# Side-chain edits in a minibinder against an enterococcal LytTR domain

Target, an HTH LytTR-type domain-containing protein from Enterococcus: MRIVFKKNTQIKELSITVEKASKDEEVDQLLCYLNDYAQNEKILTIEKEGEIYKLPFVEILWIEVMGDYTSIYTDTTSLRVRKTLQSIEAKLPTNQFVRTSRHTLVNINKIKKIESSFSGTMSAILLNNQMIHVSRKYWQNMKQRILAND

Starting binder, a 70-residue minibinder: SLASFFAFLYFNLDTEEFLEIMRQFFPPDFMRRLRRFVEAGDEMDDDGEDEFMERLFRLISAELERQRNQ

The site on the target comprises strand residues S101, G120, T121, M122 and H133, loop residues R102, F118, S119, V134 and S135, and helix residues R136, Y138, W139 and Q140. The starting binder meets it mainly through helices 1 and 4. All structures and effects described here are computed, and none has been confirmed by experiment.

Each mutant is compared with the parent sequence, meaning the best design at that point, which is replaced only where stated.

## F11->L/L13->R/D14->N/D46->R

Binder F11, in helix 1, lies against target G120, T121, M122, S135, R136 and W139. In the following loop, the L13 backbone hydrogen-bonds to target R136, which D14 grazes. Binder D46, in helix 4, hydrogen-bonds to target S135 and the R102 backbone.

Relative to the parent sequence, predicted affinity is sharply lowered, and the mutant cannot be placed reliably. Losing the ring and adding positive charge near target arginines are both plausible causes.

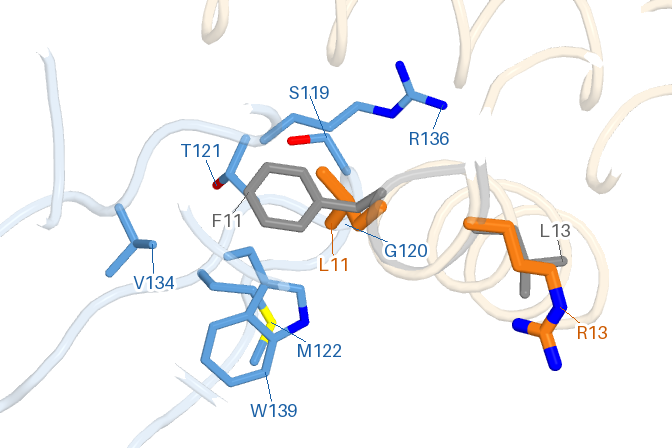
F11->L/L13->R superimposed on the parent pose near target M122, R136 and W139, with old side chains gray, new ones orange and target residues blue. Here and below, any dashes link polar atoms that lie close in one sampled model; the text counts only contacts that most of the models share.

## F11->Y/D50->I

This mutant adds a hydroxyl to the binder's F11 ring and replaces D50, a helix 4 residue that only brushes target T121 and H133.

The computed consequence for complex formation is a loss. Y11 keeps most of the ring's contacts, gives up target S135 and hydrogen-bonds to the V134 backbone, while I50 rests against target H133. These contacts do not explain the decline, but they show that an added hydrogen bond need not improve a design.

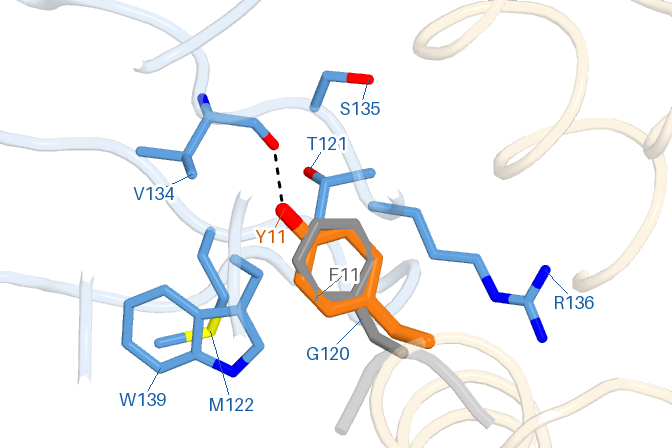
F11->Y among target M122, V134, R136 and W139.

## L13->F/D45->Q/D47->R/E54->G

Binder L13 reaches target R136 through its backbone, and loop residue D45 forms a salt bridge with target R102. In helix 4, D47 skims target R102 and H103, and E54 lies against F118.

The mutant underperforms the parent sequence in the prediction. F13 keeps the backbone bond, but Q45 loses the salt bridge, R47 makes no lasting contact and G54 only grazes target S119. Binder F11 also loses target G120. Less negative charge near R102 and a flexible glycine within a helix may both contribute.

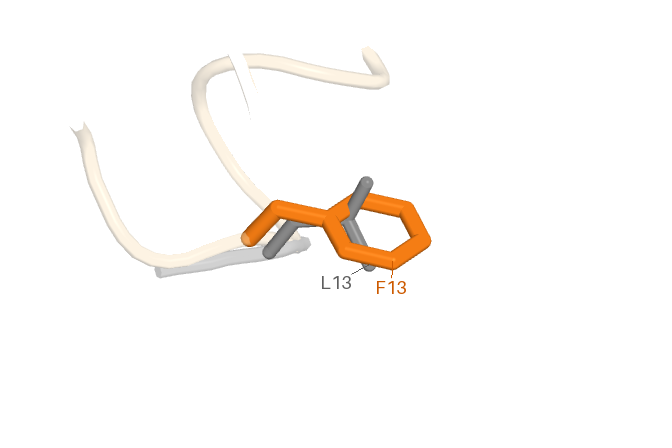
L13->F, with no target residue near enough to be drawn.

## S4->L/F11->V/D46->L/M53->G

Binder S4, in helix 1, hydrogen-bonds to the target F118 backbone, and M53, in helix 4, covers target S119, G120 and T121. The F11 ring and the hydrogen-bonding D46 are also replaced.

Predicted affinity falls far below that of the parent sequence, and no dependable pose emerges. The edits remove polar partners and nonpolar bulk together, so none can be singled out.

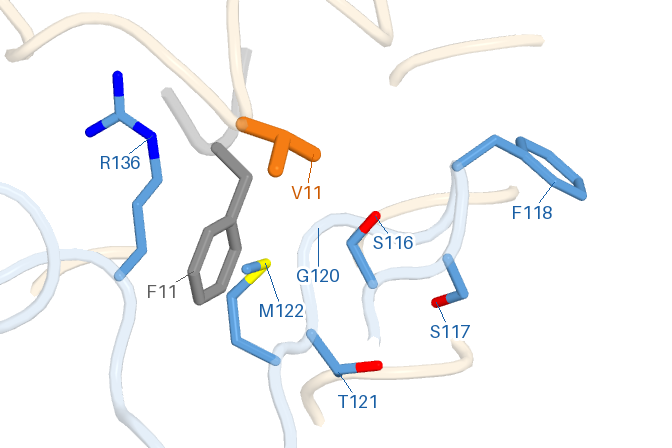
F11->V with target F118, G120, T121, M122 and R136.

## F8->Y/E49->M

Binder F8, in helix 1, touches target M122. E49, in helix 4, lies along target S135 and R136 and hydrogen-bonds to the R136 backbone.

The modelled effect on complex formation is a loss. Y8 still touches M122, whereas M49 has no persistent target contact. The missing carboxylate is the likelier cause, since methionine is a poor substitute as a hydrogen-bond acceptor, although this edit is not tested alone.

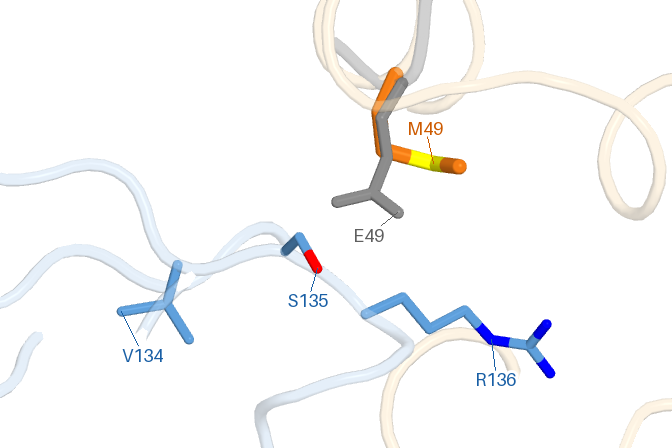
E49->M beside target V134, S135 and R136.

## N12->Q/F57->A

Binder N12, in helix 1, hydrogen-bonds to target W139 and, through its backbone, to Q140. F57, in helix 4, sits against target F118 and S119.

The mutant is predicted to perform like the parent sequence. Q12 keeps both bonds and also leans on W139, while A57 no longer reaches the target. Elsewhere, binder D50 gains hydrogen bonds to target S119 and T121, while binder S4 loses its bond to F118, A7 loses S119 and F11 loses G120. The gains and losses may cancel.

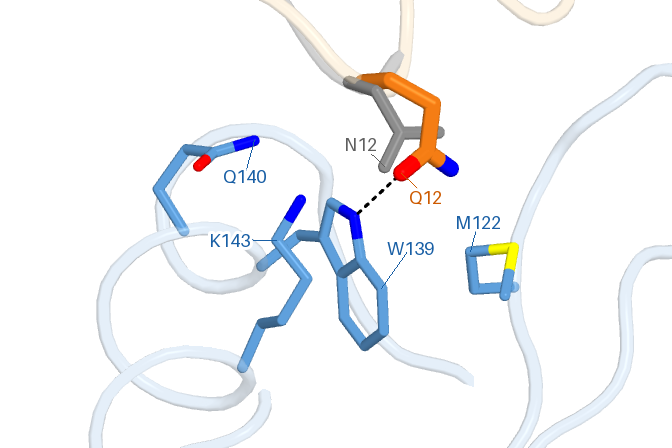
N12->Q near target M122, W139, Q140 and K143.

## F11->G

This edit removes the whole side chain that binder F11 sets among target M122, R136, W139 and their neighbors.

Computed affinity is greatly lowered relative to the parent sequence, with no trustworthy placement of the binder. As the only edit, it shows that position 11 matters in itself. The ring probably anchors helix 1, and glycine may also loosen that helix.

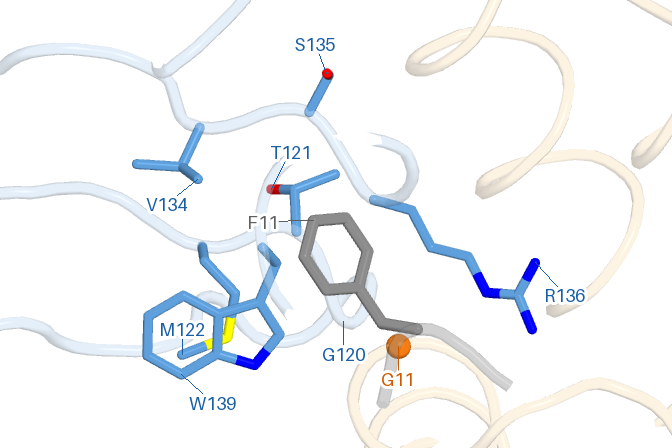
F11->G with target G120, T121, M122, R136 and W139.

## L59->M

Binder L59 lies in helix 4 and has no sustained contact with the target.

For predicted complex formation, the edit makes essentially no difference. M59 also stays off the target, and a similarly sized nonpolar side chain appears to be tolerated here.

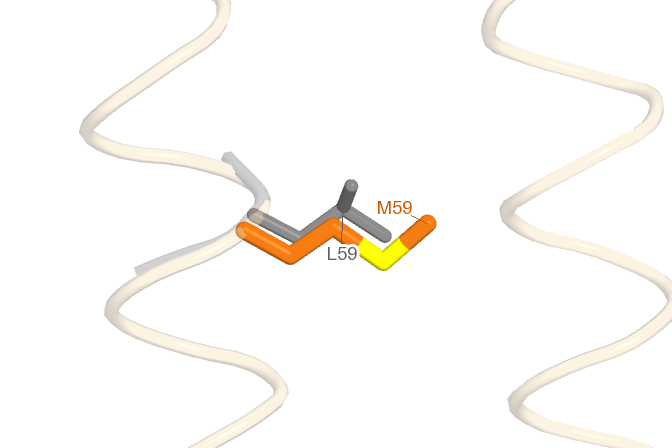
L59->M, with no target residue within drawing range.

## S4->V/F8->W/F11->I/L13->V

In the parent sequence, binder S4 bonds to the target F118 backbone, F8 touches M122, F11 lies between M122 and R136, and the L13 backbone bonds to R136.

The mutant falls far short of the parent sequence in the prediction, and its pose is uncertain. Every mutant so far without a ring at position 11 has fared this way, which suggests that aliphatic side chains cannot replace it. The leucine, valine and isoleucine versions all carry other edits, however.

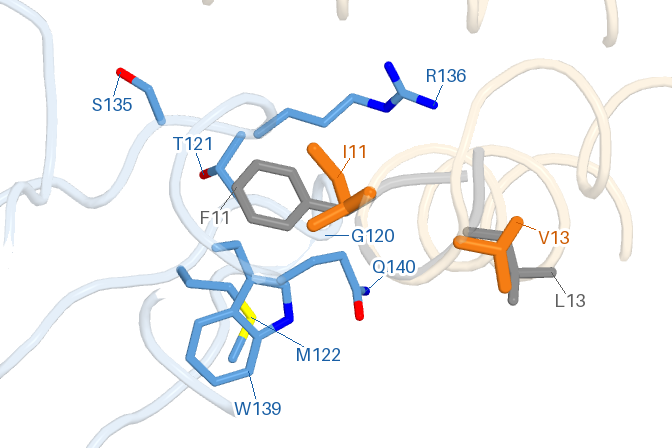
F11->I/L13->V near target M122, R136, W139 and Q140.

## F8->W

Here the ring of binder F8, which rests on target M122, is enlarged with no other edit.

Predicted affinity is neither appreciably raised nor lowered. W8 makes only glancing contact with target S116, G120 and M122. Position 8 seems permissive, and tryptophan alone does not account for the preceding result.

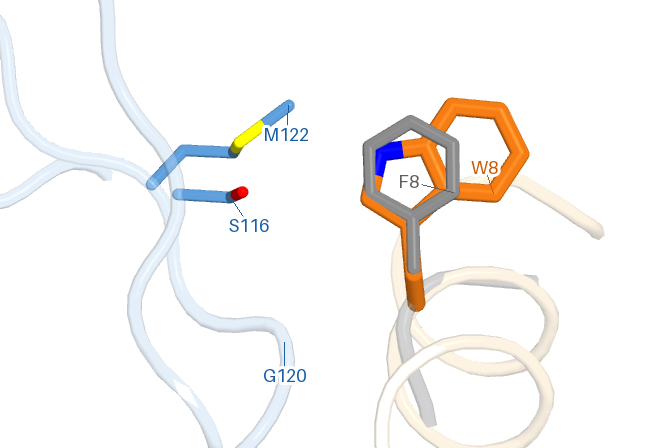
F8->W beside target S116, G120 and M122.

## D50->I

Binder D50, at the fringe of target T121 and H133, is now replaced on its own.

The computed consequence for complex formation is a gain, and this mutant becomes the parent sequence. I50 settles against H133, probably providing nonpolar contact where the carboxylate contributed little. The earlier decline of F11->Y/D50->I therefore points to the tyrosine, or to the pairing, in that background.

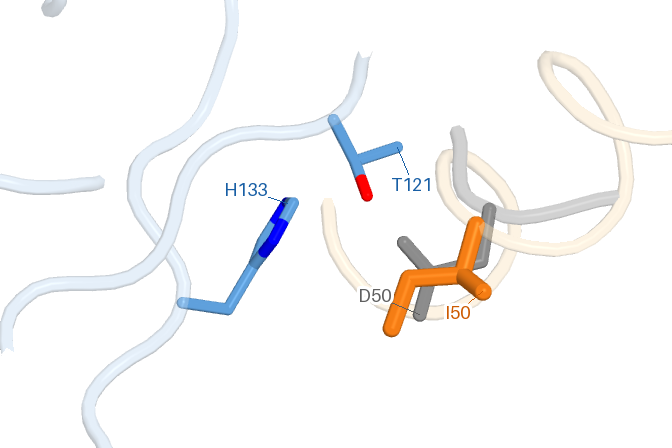
D50->I with target T121 and H133.

## N12->S/D46->E

Binder N12 bonds to target W139 and, by its backbone, to Q140. In the current parent, D46 touches target S101 and hydrogen-bonds to the R102 backbone.

The mutant outperforms the parent sequence in the prediction, and both edits are carried forward. S12 keeps only the bond to Q140. E46 retains the R102 backbone bond, lies against S101, R102 and S135, and hydrogen-bonds to S135. Binder F8 gains contact with target M122, while A7 loses S119 and M53 loses G120. Glutamate's longer reach is a plausible explanation, but the serine may share the credit.

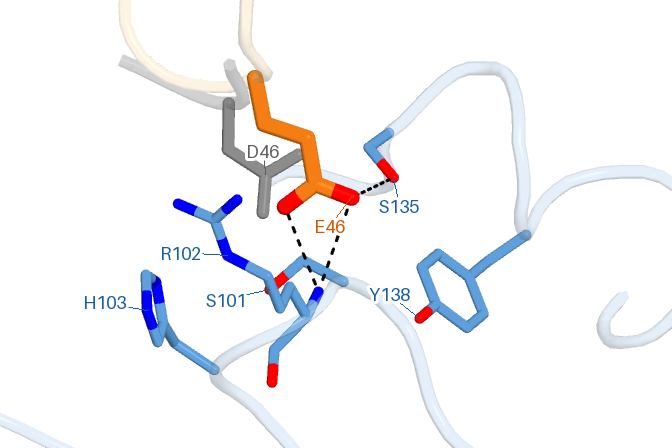
D46->E among target S101, R102, H103, S135 and Y138.

## S4->R/E49->R

Binder S4 hydrogen-bonds to the target F118 backbone. E49 lies along target S135 and R136, bonding to the R136 backbone and, in this parent, to H133.

Relative to the parent sequence, predicted affinity is steeply lowered, and no credible pose is found. Reversing the charge beside R136 would remove an acceptor and invite repulsion, though the bulky R4 may also interfere.

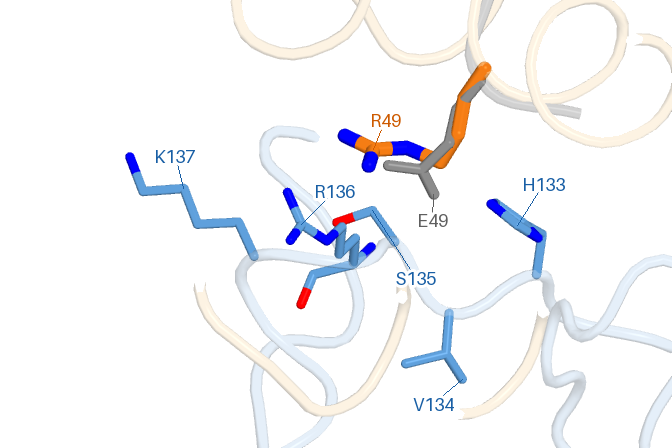
E49->R superimposed on the parent pose near target H133, S135, R136 and K137.

## F11->Y/L13->M/D14->P/D29->E

Binder F11 still occupies its place among target M122, R136 and W139. The L13 backbone bonds to R136, D14 grazes that residue, and D29, in helix 3, is off the interface.

The modelled result for complex formation is a gain, and all four edits enter the parent sequence. Y11 contacts target T121, M122, R136 and W139, gives up G120 and S135, and hydrogen-bonds to the backbones of both M122 and V134. M13, P14 and E29 behave toward the target as their predecessors did.

In the earlier tyrosine mutant, Y11 bonded only to V134. The hydroxyl may be better satisfied in this background, or proline may stiffen the adjacent loop, but neither effect is isolated.

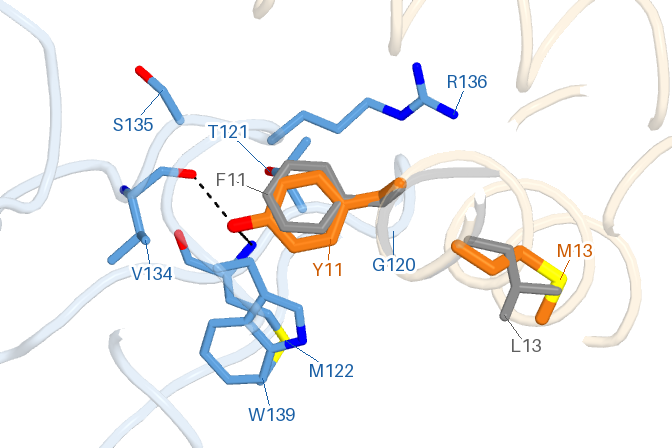
F11->Y/L13->M near target M122, V134, R136 and W139.

## A7->R/Y11->F

Binder A7, in helix 1, lightly touches target S119 and G120, and Y11 bonds to the M122 and V134 backbones.

The mutant is predicted to underperform the parent sequence by a wide margin. R7 lies against S119 and G120 and bonds to the F118 and S119 backbones. F11 regains S135 but lacks the tyrosine's hydrogen bonds. Binder M53 gains target G120, while S4 loses its F118 bond and F8 loses G120 and M122. Since phenylalanine served in earlier parents, displacement of helix 1 by the arginine may add to any cost of removing the hydroxyl.

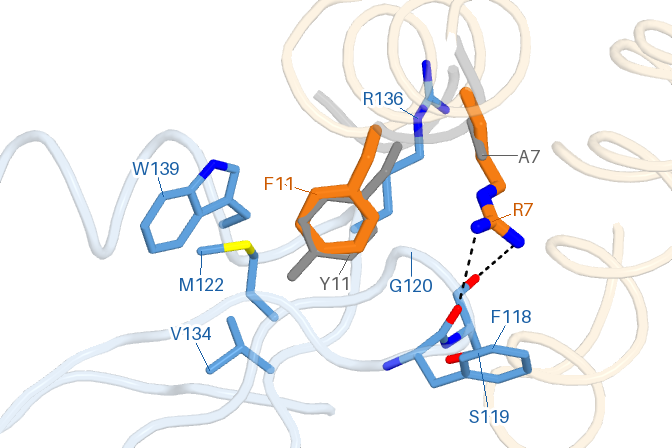
A7->R/Y11->F with target F118, S119, M122, V134 and R136.

## I50->S/F57->K

In helix 4, binder I50 rests against target H133, and F57 against F118 and S119.

Computed affinity is much lower than that of the parent sequence. S50 merely grazes target S119, and K57 F118. Binder S4 loses its F118 bond, F8 loses G120 and M53 loses T121. Making both positions polar probably weakens this face of the helix. Because F57->A was tolerated alongside N12->Q, loss of that ring may not be the main cause.

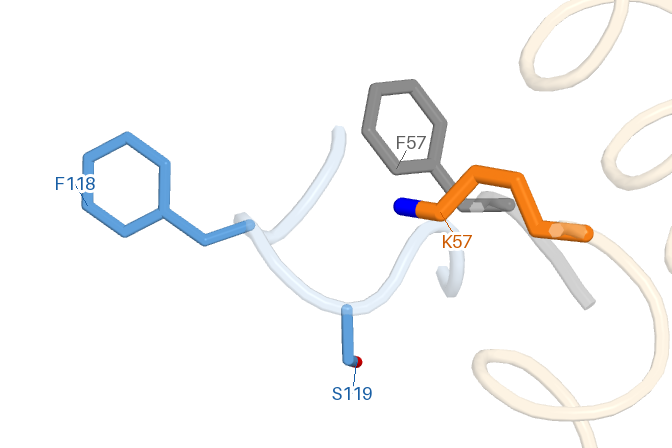
F57->K beside target F118 and S119.

## Y10->R/D42->N/E46->L/E49->T

Binder Y10, in helix 1, lies against target R136 and hydrogen-bonds to it through both side chain and backbone. D42, in helix 3, forms a salt bridge with R136. E46 and E49 bond to the backbones of R102 and R136, respectively.

The predicted consequence for complex formation is a large loss, and the binder adopts a different pose. R10 and T49 make no stable contact, N42 skims target R102 and H103, and L46 meets T121. Dismantling the polar network around R136 probably removes much of what orients the binder.

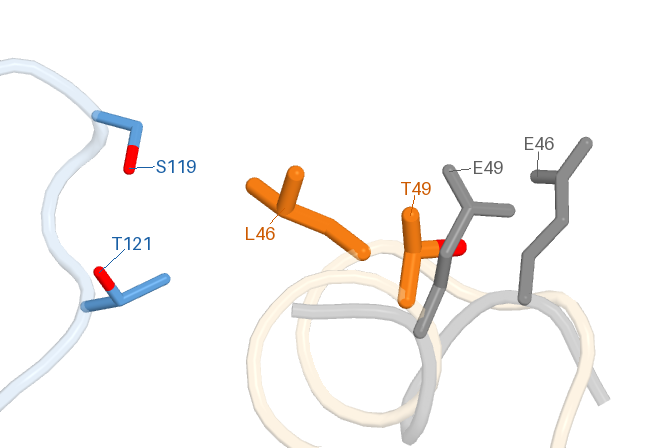
E46->L/E49->T near target S119 and T121, with the parent superimposed on the mutant pose.

## Y11->E/M13->E/D42->S/E49->H

Binder Y11 sits between target M122 and R136. The M13 backbone and E49 hydrogen-bond to R136, and D42 forms a salt bridge with it.

The mutant performs far below the parent sequence in the prediction and has no well-defined pose. The new glutamates do not compensate for the lost ring and original acids, suggesting that the placement of negative charge matters more than its amount.

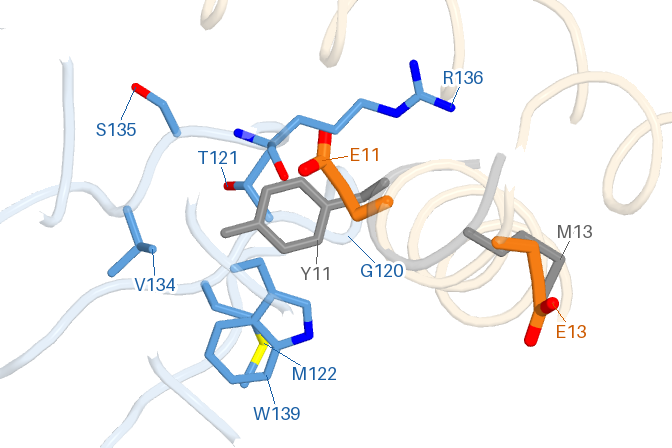
Y11->E/M13->E superimposed on the parent pose near target M122, R136 and W139.

## The resulting binder and the target's preferences

The best design carries F11->Y/N12->S/L13->M/D14->P/D29->E/D46->E/D50->I. It is predicted to bind far better than the starting binder, with a confidently modelled interface.

Final sequence: SLASFFAFLYYSMPTEEFLEIMRQFFPPEFMRRLRRFVEAGDEMDEDGEIEFMERLFRLISAELERQRNQ

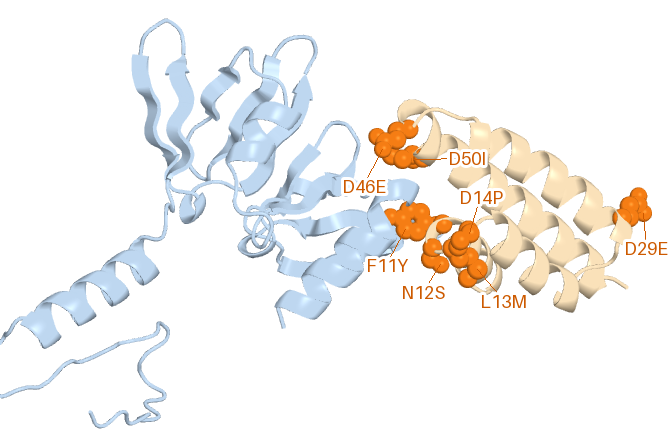
The whole final complex, with the target pale blue, the binder pale orange and side chains that differ from the start as orange spheres.

The predictions favor an aromatic ring at binder position 11, set among target T121, M122, R136 and W139. Tyrosine suits the final background, where it bonds to the M122 and V134 backbones, but it is not favored in every context.

They also favor a polar network around the target arginines. Binder Y10, T15, D42, E49 and the backbone of residue 13 engage R136, while D45 and E46 engage R102. A nonpolar isoleucine is preferred to aspartate at position 50, against target H133. Binder S4, M53, E54 and F57 complete the interface along target F118 to T121, although their individual worth is not established. Binder positions 8, 12 and 59 tolerate some variation.

The predictions argue against removing the ring at position 11, neutralizing or reversing the acids that face R102 and R136, and making positions 50 and 57 polar together. Arginine at positions 4 or 7 is also suspect. Most of these cautions rest on combined edits, and only the cost of F11->G is shown in isolation.